Engineer: The binder covers a patch of strands and loops, plus a little helix, on the bacterial sulfur carrier protein ThiS.

The target is: MQVEINGLKQEILPNSNVLQLLQQFEIAAEGIAVEINLTVIDRQAYDATVLQDGDTVEIIRFIGGGK

The starting antibody Fv is: VH: QVQLVQSGAEVKKPGSSVKVSCKASGGTFRKYGIGWVRQAPGQGLEWVGSVTPYFDVINYARKFQGRVTITADKSSNIAYMELTSLRFEDTAVYYCARQLLDRYNVFPKSFSVILDVWGQGTTVTVSS VL: QSALTQPPSASGSPGQSVTISCTGTYNNIGYGNKVSWYQQHAGKVPKLMIFEDSKRPSGVPDRFSGSKSGNTASLTVSGLQAEDEADYYCSSVDDSLDALVFGGGTKLTVL

A model of the two together, with the target as the first chain:
Amino acid sequence: MQVEINGLKQEILPNSNVLQLLQQFEIAAEGIAVEINLTVIDRQAYDATVLQDGDTVEIIRFIGGGK
Amino acid sequence: QVQLVQSGAEVKKPGSSVKVSCKASGGTFRKYGIGWVRQAPGQGLEWVGSVTPYFDVINYARKFQGRVTITADKSSNIAYMELTSLRFEDTAVYYCARQLLDRYNVFPKSFSVILDVWGQGTTVTVSS
Amino acid sequence: QSALTQPPSASGSPGQSVTISCTGTYNNIGYGNKVSWYQQHAGKVPKLMIFEDSKRPSGVPDRFSGSKSGNTASLTVSGLQAEDEADYYCSSVDDSLDALVFGGGTKLTVL
């Protein structure tokens, strides 16, 4: 299935959640924020948030590893 | 188009506190942060901390943890930096700057911090 | 004591080139973290001149260029002009300190 990550179209495995997306692209979950379709996804919800075909994902990194 | 306007100069006694404001005009905090950088007289630049209000993320330089509080009011586009237990060595110009967000490009995985728009600075003098 | 080391001064004549170095460690520049360069005229606020090692913001002349190799970033100012006389600071994220760090600054004098 296809999603847009930081303005670029990407193929991901069907039924991926946010943790699996981060793992597929080798992105550490620490020190980042994730926004899907203009909604900020809480880190505690990453494993419960399933991506849909056509989702727009923004992944942002912060100084100091986040929090 | 974005401009950062800071509050006026402050003269404070040791042991007191100061709160500096930084108002963003011509834009909003959406997808931008505010970094705080100070410069003591005749010295270089030193990062104090940052806030990214849209994501509710605040970071402090380790040197200032416990003495600094950085906040933002998203509705007014104002960020604040409060420094407590002031010492003589806290005498400096305190800048706010718009911090561009580092969007992960999936490749490469490196960190970039960019302060592209700077406020005019707020002189804080700690004197007896 | 900065994690990024810059020479305290540099100088050149009008029309010449000068290069300012910024040497870090494997925890910042050597890790691959991107370098920004800031110009500060006396009594003025800093201005972003270079970001992401070598990119120029709109309005910065192309005579300002940045490069990076290993632990060292460089700012080159070619075609020196009197208005280039300023302090120059590099910056990078340091992963050990979990902080944005700046070099100690370089005072550029145009002779």
């Amino acid at each position: 299935m296809q999603v847009e990550i930081n303005g670029l179209k990407q193929e991901i495995l069907p039924n991926s959640n946010v943790l699996q997306l981060l793992q597929q692209f080798e992105i550490a979950a620490e020190g980042i924020a994730v926004e899907i379709n203009l909604t900020v996804i809480d880190r505690q919800a990453y494993d419960a948030t399933v991506l849909q075909d056509g989702d727009t994902v923004e992944i942002i990194r912060f100084i100091g590893g986040g929090k | 188009q974005v401009q950062l306007v800071q509050s006026g100069a402050e003269v404070k006694k040791p042991g007191s506190s100061v709160k500096v404001s930084c108002k963003a005009s011509g834009g909003t905090f959406r997808k931008y942060g505010i970094g705080w950088v100070r410069q003591a007289p005749g010295q270089g630049l030193e990062w104090v901390g940052s806030v990214t209000p849209y994501f509710d993320v605040i970071n402090y330089a380790r040197k200032f943890q416990g003495r600094v509080t950085i906040t933002a009011d998203k509705s007014s586009n104002i960020a604040y930096m409060e420094l407590t237990s002031l010492r003589f060595e806290d005498t400096a110009v305190y800048y706010c700057a718009r911090q561009l967000l580092d969007r992960y490009n999936v490749f490469p995985k490196s960190f970039s911090v960019i302060l592209d728009v700077w406020g005019q600075g707020t002189t804080v003098t700690v004197s007896s | 004591q900065s994690a990024l080391t810059q020479p305290p001064s540099a100088s050149g004549s009008p029309g010449q080139s000068v290069t300012i170095s910024c040497t870090g460690t494997y925890n910042n520049i050597g890790y691959g973290n991107k370098v920004s360069w800031y110009q500060q005229h006396a009594g003025k606020v800093p201005k972003l001149m270079i970001f992401e090692d070598s990119k120029r913001p709109s309005g910065v002349p192309d005579r300002f260029s940045g490069s990076k190799s290993g632990n060292t970033a460089s700012l080159t100012v070619s075609g020196l002009q009197a208005e280039d006389e300023a302090d120059y600071y590099c910056s990078s994220v340091d992963d050990s300190l979990d902080a944005l760090v700046f070099g100690g600054g370089t005072k550029l004098t145009v002779l």

Analyst: Every structure and binding effect here is inferred by computation, not observed. Numbering runs sequentially along each chain, and each step modifies the incumbent, the best design so far.

Engineer: What about heavy-chain Asp102 to Glu and Phe111 to Ser, with light-chain Asp98 to Lys and Leu100 to His?

Analyst: Asp102 pairs backbones with target Arg61, Phe111 covers Arg61 through Ile63, Asp98 meets Gly64, and Leu100 grazes Ile63. Computed binding holds level, so the start stays. Glu102 adds a salt bridge to Arg61 and Ser111 hydrogen-bonds to Arg61 and Lys67, perhaps offsetting lost packing.

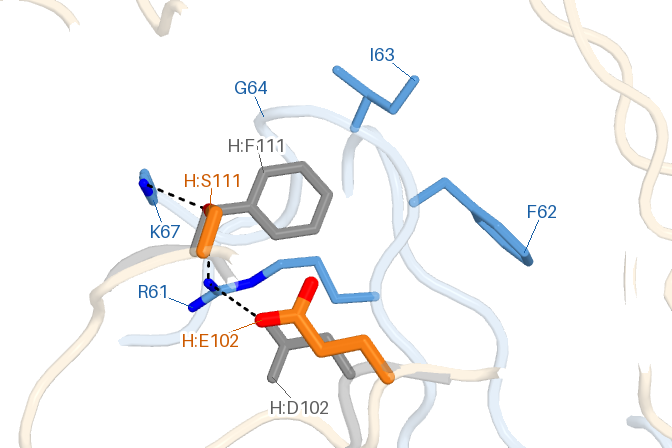
Heavy-chain Phe111 to Ser and Asp102 to Glu, old side chains gray and new orange, with target Arg61 through Gly64 and Lys67 blue. Only one of the repeated predictions is pictured each time, with dashes for its possible hydrogen bonds; the text goes by what most predictions agree on, which may be fewer bonds.

Engineer: And heavy-chain Lys31 to His, Asn59 to Trp, Leu101 to Val and Lys109 to Asp?

Analyst: In order, the originals brush target Glu35 and Glu58, hydrogen-bond to Ile63's backbone, touch Ile60, and touch Glu26. The predicted effect is negative. No reliable pose emerges to explain why.

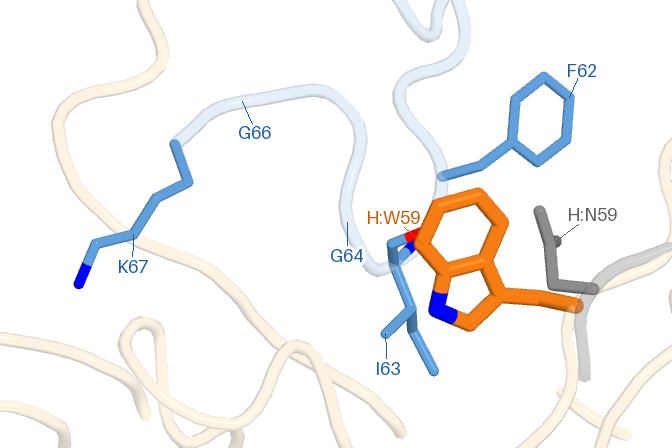
Heavy-chain Asn59 to Trp near target Phe62, Ile63 and Gly64.

Engineer: Heavy-chain Ile58 to Arg, Asn59 to Thr, Ser110 to Glu and Phe111 to Arg?

Analyst: Ile58 skims target Lys67 and Ser110 skims Arg61, while Asn59 and Phe111 both engage Ile63. The predicted effect is neutral. Thr59 keeps the hydrogen bond and rests against Ile63 and Gly64, possibly compensating for Arg111 reaching only Arg61.

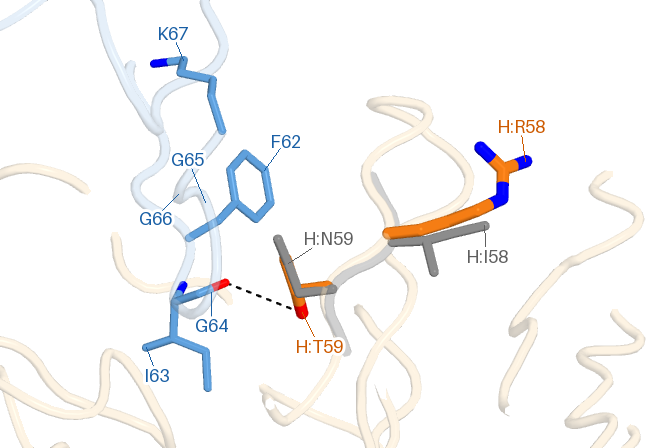
Heavy-chain Asn59 to Thr and Ile58 to Arg beside target Phe62 through Lys67.

Engineer: How about heavy-chain Gln99 to Met, Leu101 to Phe, Asp102 to Ile and Phe111 to Tyr?

Analyst: Gln99 has no stable partner, Leu101 meets target Ile60, and Asp102 and Phe111 share Arg61. Computed binding goes down. The placement is uncertain, and no swap can be singled out.

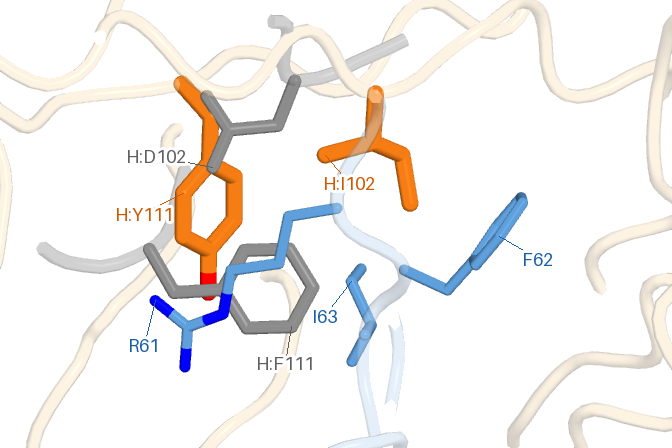
Heavy-chain Asp102 to Ile and Phe111 to Tyr with target Arg61 through Ile63.

Engineer: Heavy-chain Val57 to Met alone?

Analyst: Valine leans on target Phe62. Computed binding is essentially unchanged. Methionine does likewise, suggesting either hydrophobic side chain fits.

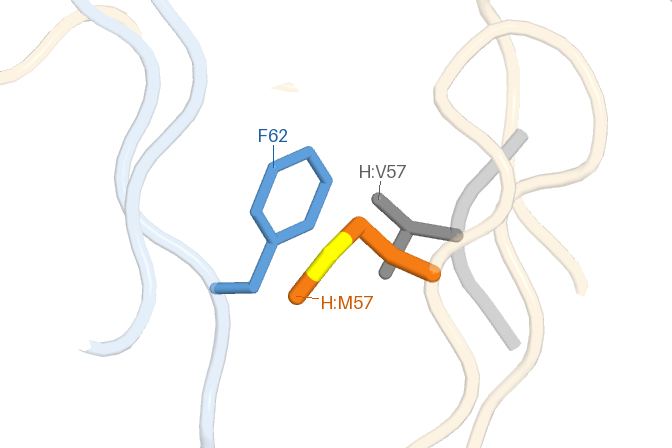
Heavy-chain Val57 to Met beside target Phe62.

Engineer: What of heavy-chain Phe55 to Val, Arg103 to Ser and Phe111 to Trp, plus light-chain Asp98 to Glu?

Analyst: Phe55 nestles among target Ala33, Val40, Ile60 and Phe62. Arg103 engages Asn6 and Glu58, while Phe111 and Asp98 span Arg61 through Gly64. This step's predicted effect is negative. Shrinking Phe55 or Arg103 may cost packing or charge pairing, but there is no dependable pose to check.

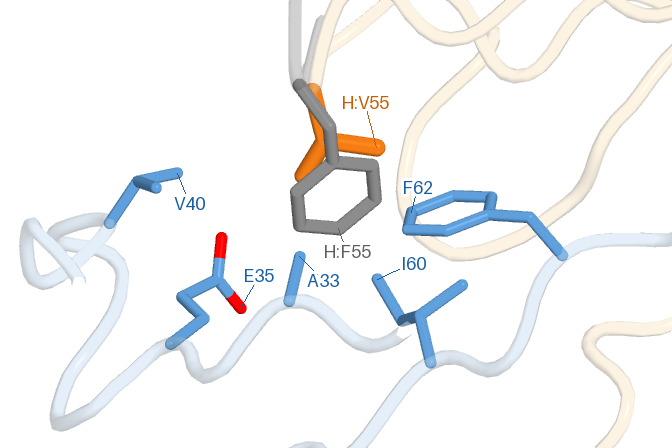
Heavy-chain Phe55 to Val amid target Ala33, Val40, Ile60 and Phe62.

Engineer: Heavy-chain Ser50 to Asn, Asp102 to Ser and Phe111 to Arg, with light-chain Leu100 to Phe?

Analyst: Ser50 lacks a lasting contact, and the others lie along target Arg61 through Ile63. Computed binding drops. The model settles on no clear arrangement, leaving the cause open.

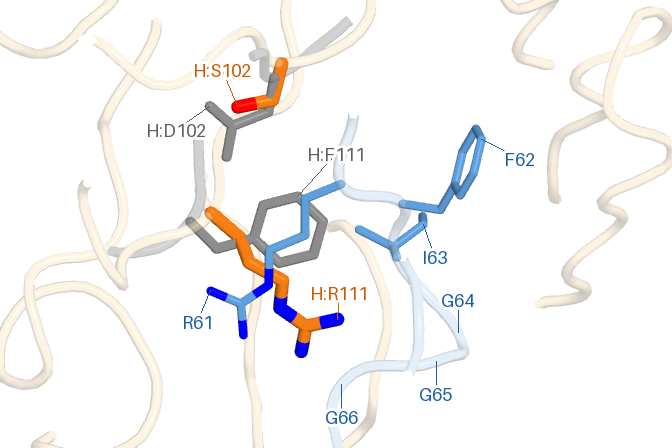
Heavy-chain Phe111 to Arg and Asp102 to Ser along target Arg61 through Gly66.

Engineer: And heavy-chain Ser50 to Tyr, Asn59 to Asp and Arg103 to Phe, with light-chain Asp98 to Tyr?

Analyst: Ser50 is unengaged, Asn59 bonds to target Ile63, Arg103 salt-bridges Glu58, and Asp98 touches Gly64. Computed binding stays about even. Tyr50 reaches Phe62, Asp59 bonds to Gly64's backbone, Phe103 lies across Asn6, Glu58 and Ile60, and Tyr98 grazes Ile63. Heavy-chain Lys31 takes over the Glu58 salt bridge, which may cushion losing arginine.

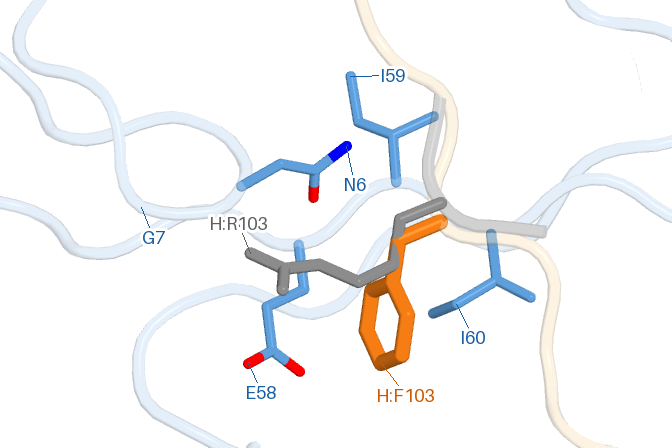
Heavy-chain Arg103 to Phe near target Asn6, Glu58 and Ile60.

Engineer: What does heavy-chain Thr52 to Gly do?

Analyst: Threonine sits against target Phe62. The predicted effect is negative. The new pose is unreliable, but glycine presumably removes that packing and loosens the loop.

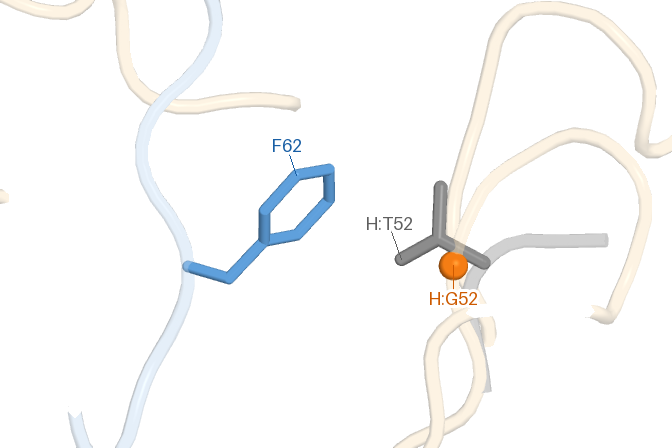
Heavy-chain Thr52 to Gly, overlaid on the incumbent's pose, by target Phe62.

Engineer: Light-chain Ala99 to Trp?

Analyst: Alanine just reaches target Ile63. Computed binding goes down, and the start remains the incumbent. Tryptophan may be too bulky here, though no trustworthy pose confirms that.

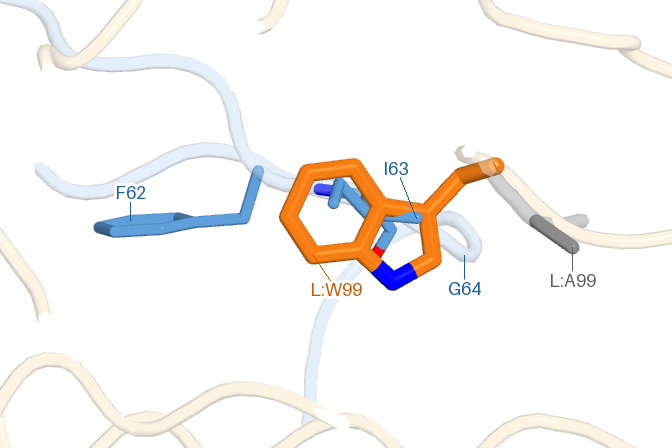
Light-chain Ala99 to Trp, overlaid on the incumbent's pose, by target Phe62 through Gly64.

Engineer: Heavy-chain Val57 to Met, Gln99 to Glu, Phe107 to Trp and Val113 to Met?

Analyst: Val57 touches target Phe62 and Val113 touches Ile63, while the others lack steady partners. The predicted effect is positive, and all four swaps enter the incumbent. Met57 adds Gly31, Met113 keeps Ile63, Trp107 brushes Phe25, and Glu99 stays unengaged. Larger hydrophobic side chains may fill the interface better, but Met57 alone was neutral and no individual swap earns the credit.

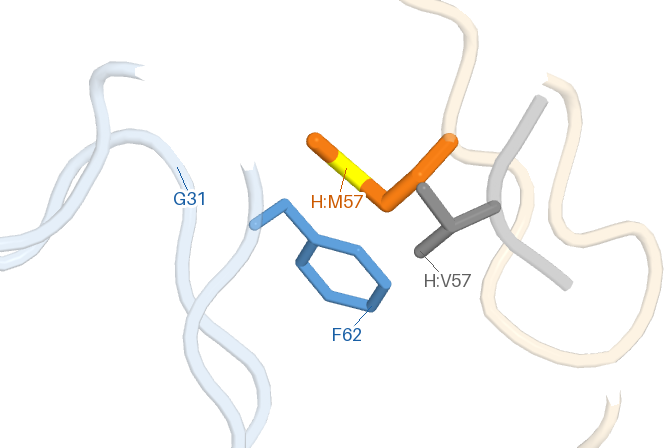
Heavy-chain Val57 to Met with target Gly31 and Phe62.

Engineer: How about heavy-chain Lys31 to Met, Val106 to Asn and Met113 to Ile, with light-chain Asp98 to Thr?

Analyst: In this incumbent, Lys31 salt-bridges target Glu35 and Asp98 salt-bridges Lys67. Val106 meets Ile5 and Phe25, and Met113 meets Ile63. Computed binding goes down sharply. No convincing pose results, though lost charge pairs and a polar group facing hydrophobic residues are plausible causes.

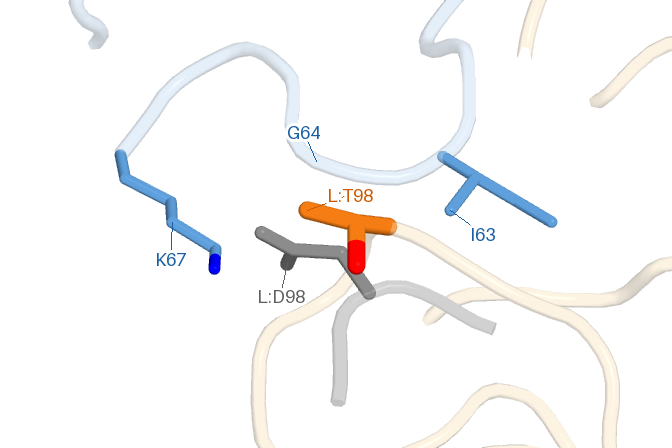
Light-chain Asp98 to Thr, overlaid on the incumbent's pose, near target Ile63, Gly64 and Lys67.

Engineer: Heavy-chain Pro108 to Thr?

Analyst: Proline has no consistent target contact. Computed binding goes up greatly, so Thr108 joins the incumbent. It has no steady partner either, but its neighbors shift. Heavy-chain Asn105 gains a hydrogen bond to target Arg61's backbone, and heavy-chain Arg103 adds one to Asn6, while heavy-chain Tyr104 loses its bonds to Asn6 and Ile59. Removing proline's backbone constraint probably lets the loop settle differently.

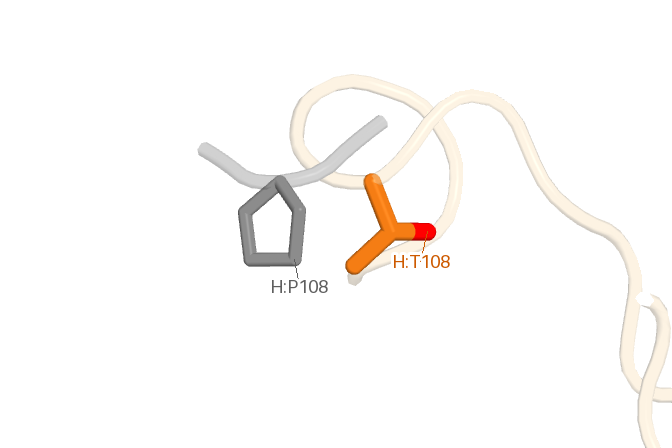
Heavy-chain Pro108 to Thr, with no target residue close enough to draw.

Engineer: Heavy-chain Phe55 to Leu?

Analyst: The ring contacts target Ala33, Val40, Ile60 and Phe62. The predicted effect is strongly negative. Leucine keeps all but Phe62, and neighboring heavy-chain Tyr54 loses its hydrogen bond and packing with Glu35. This patch seems to need the ring's reach and shape as well as its hydrophobicity.

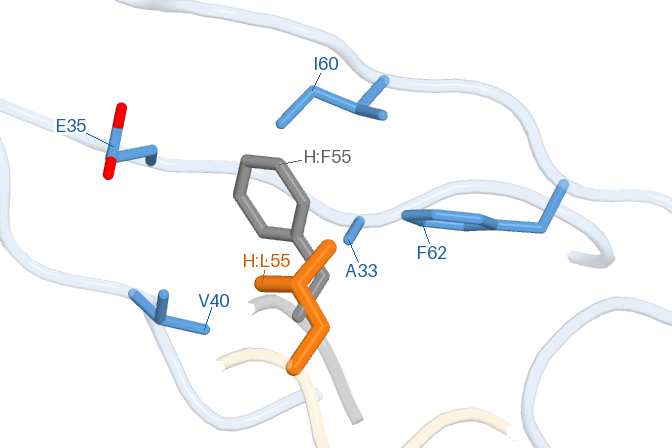
Heavy-chain Phe55 to Leu amid target Ala33, Glu35, Val40, Ile60 and Phe62.

Engineer: And heavy-chain Met57 to Val, Arg103 to Lys, Asn105 to Asp and Trp107 to Phe?

Analyst: Met57 touches target Gly31 and Phe62, Arg103 holds Asn6 and Glu58, and Asn105 holds Arg61. Trp107 now covers Ile5, Leu8, Gln10 and Phe25. Computed binding falls steeply. Lys103 and Asp105 disengage, Val57 loses Gly31, and Phe107 loses Ile5. These conservative-looking swaps apparently spoil the fit, though their shares cannot be separated.

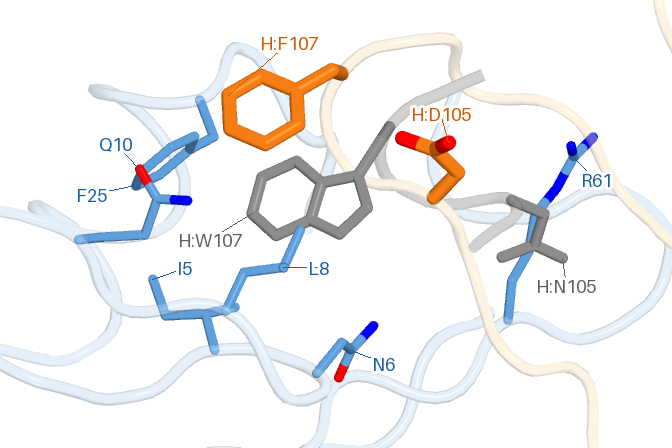
Heavy-chain Trp107 to Phe and Asn105 to Asp near target Ile5, Leu8, Gln10, Phe25 and Arg61.

Engineer: Which design is best overall?

Analyst: The one carrying heavy-chain Met57, Glu99, Trp107, Thr108 and Met113. Its computed binding is far above the start's, and its interface is confidently modelled.

Its sequence is: VH: QVQLVQSGAEVKKPGSSVKVSCKASGGTFRKYGIGWVRQAPGQGLEWVGSVTPYFDMINYARKFQGRVTITADKSSNIAYMELTSLRFEDTAVYYCARELLDRYNVWTKSFSMILDVWGQGTTVTVSS VL: QSALTQPPSASGSPGQSVTISCTGTYNNIGYGNKVSWYQQHAGKVPKLMIFEDSKRPSGVPDRFSGSKSGNTASLTVSGLQAEDEADYYCSSVDDSLDALVFGGGTKLTVL

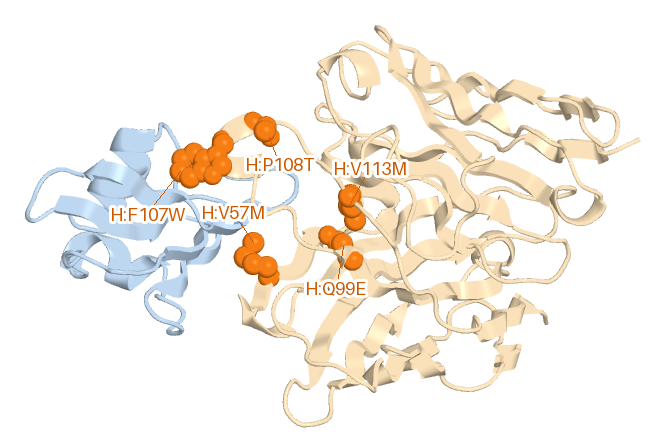
The whole final complex, target pale blue and binder pale orange, with side chains that differ from the start as orange spheres.

Engineer: So what does this target want?

Analyst: The predictions favor hydrophobic cover for target Phe62 and Ile63. Heavy-chain Phe55 has the clearest case, supported by heavy-chain Trp47, Thr52, Met57, Phe111 and Met113. They also favor threonine over proline at heavy-chain position 108, in a loop that lays its large Trp107 ring over target Ile5, Leu8 and Phe25.

Polar partners surround that core: heavy-chain Tyr54 for target Glu35, heavy-chain Arg103 for Asn6 and Glu58, heavy-chain Asn105 for Arg61's backbone, and light-chain Asp98 for Lys67. No step isolates these or Trp107. The predictions argue against shrinking heavy-chain Phe55 or Thr52, putting tryptophan at light-chain position 99 and, more tentatively, removing several polar partners at once.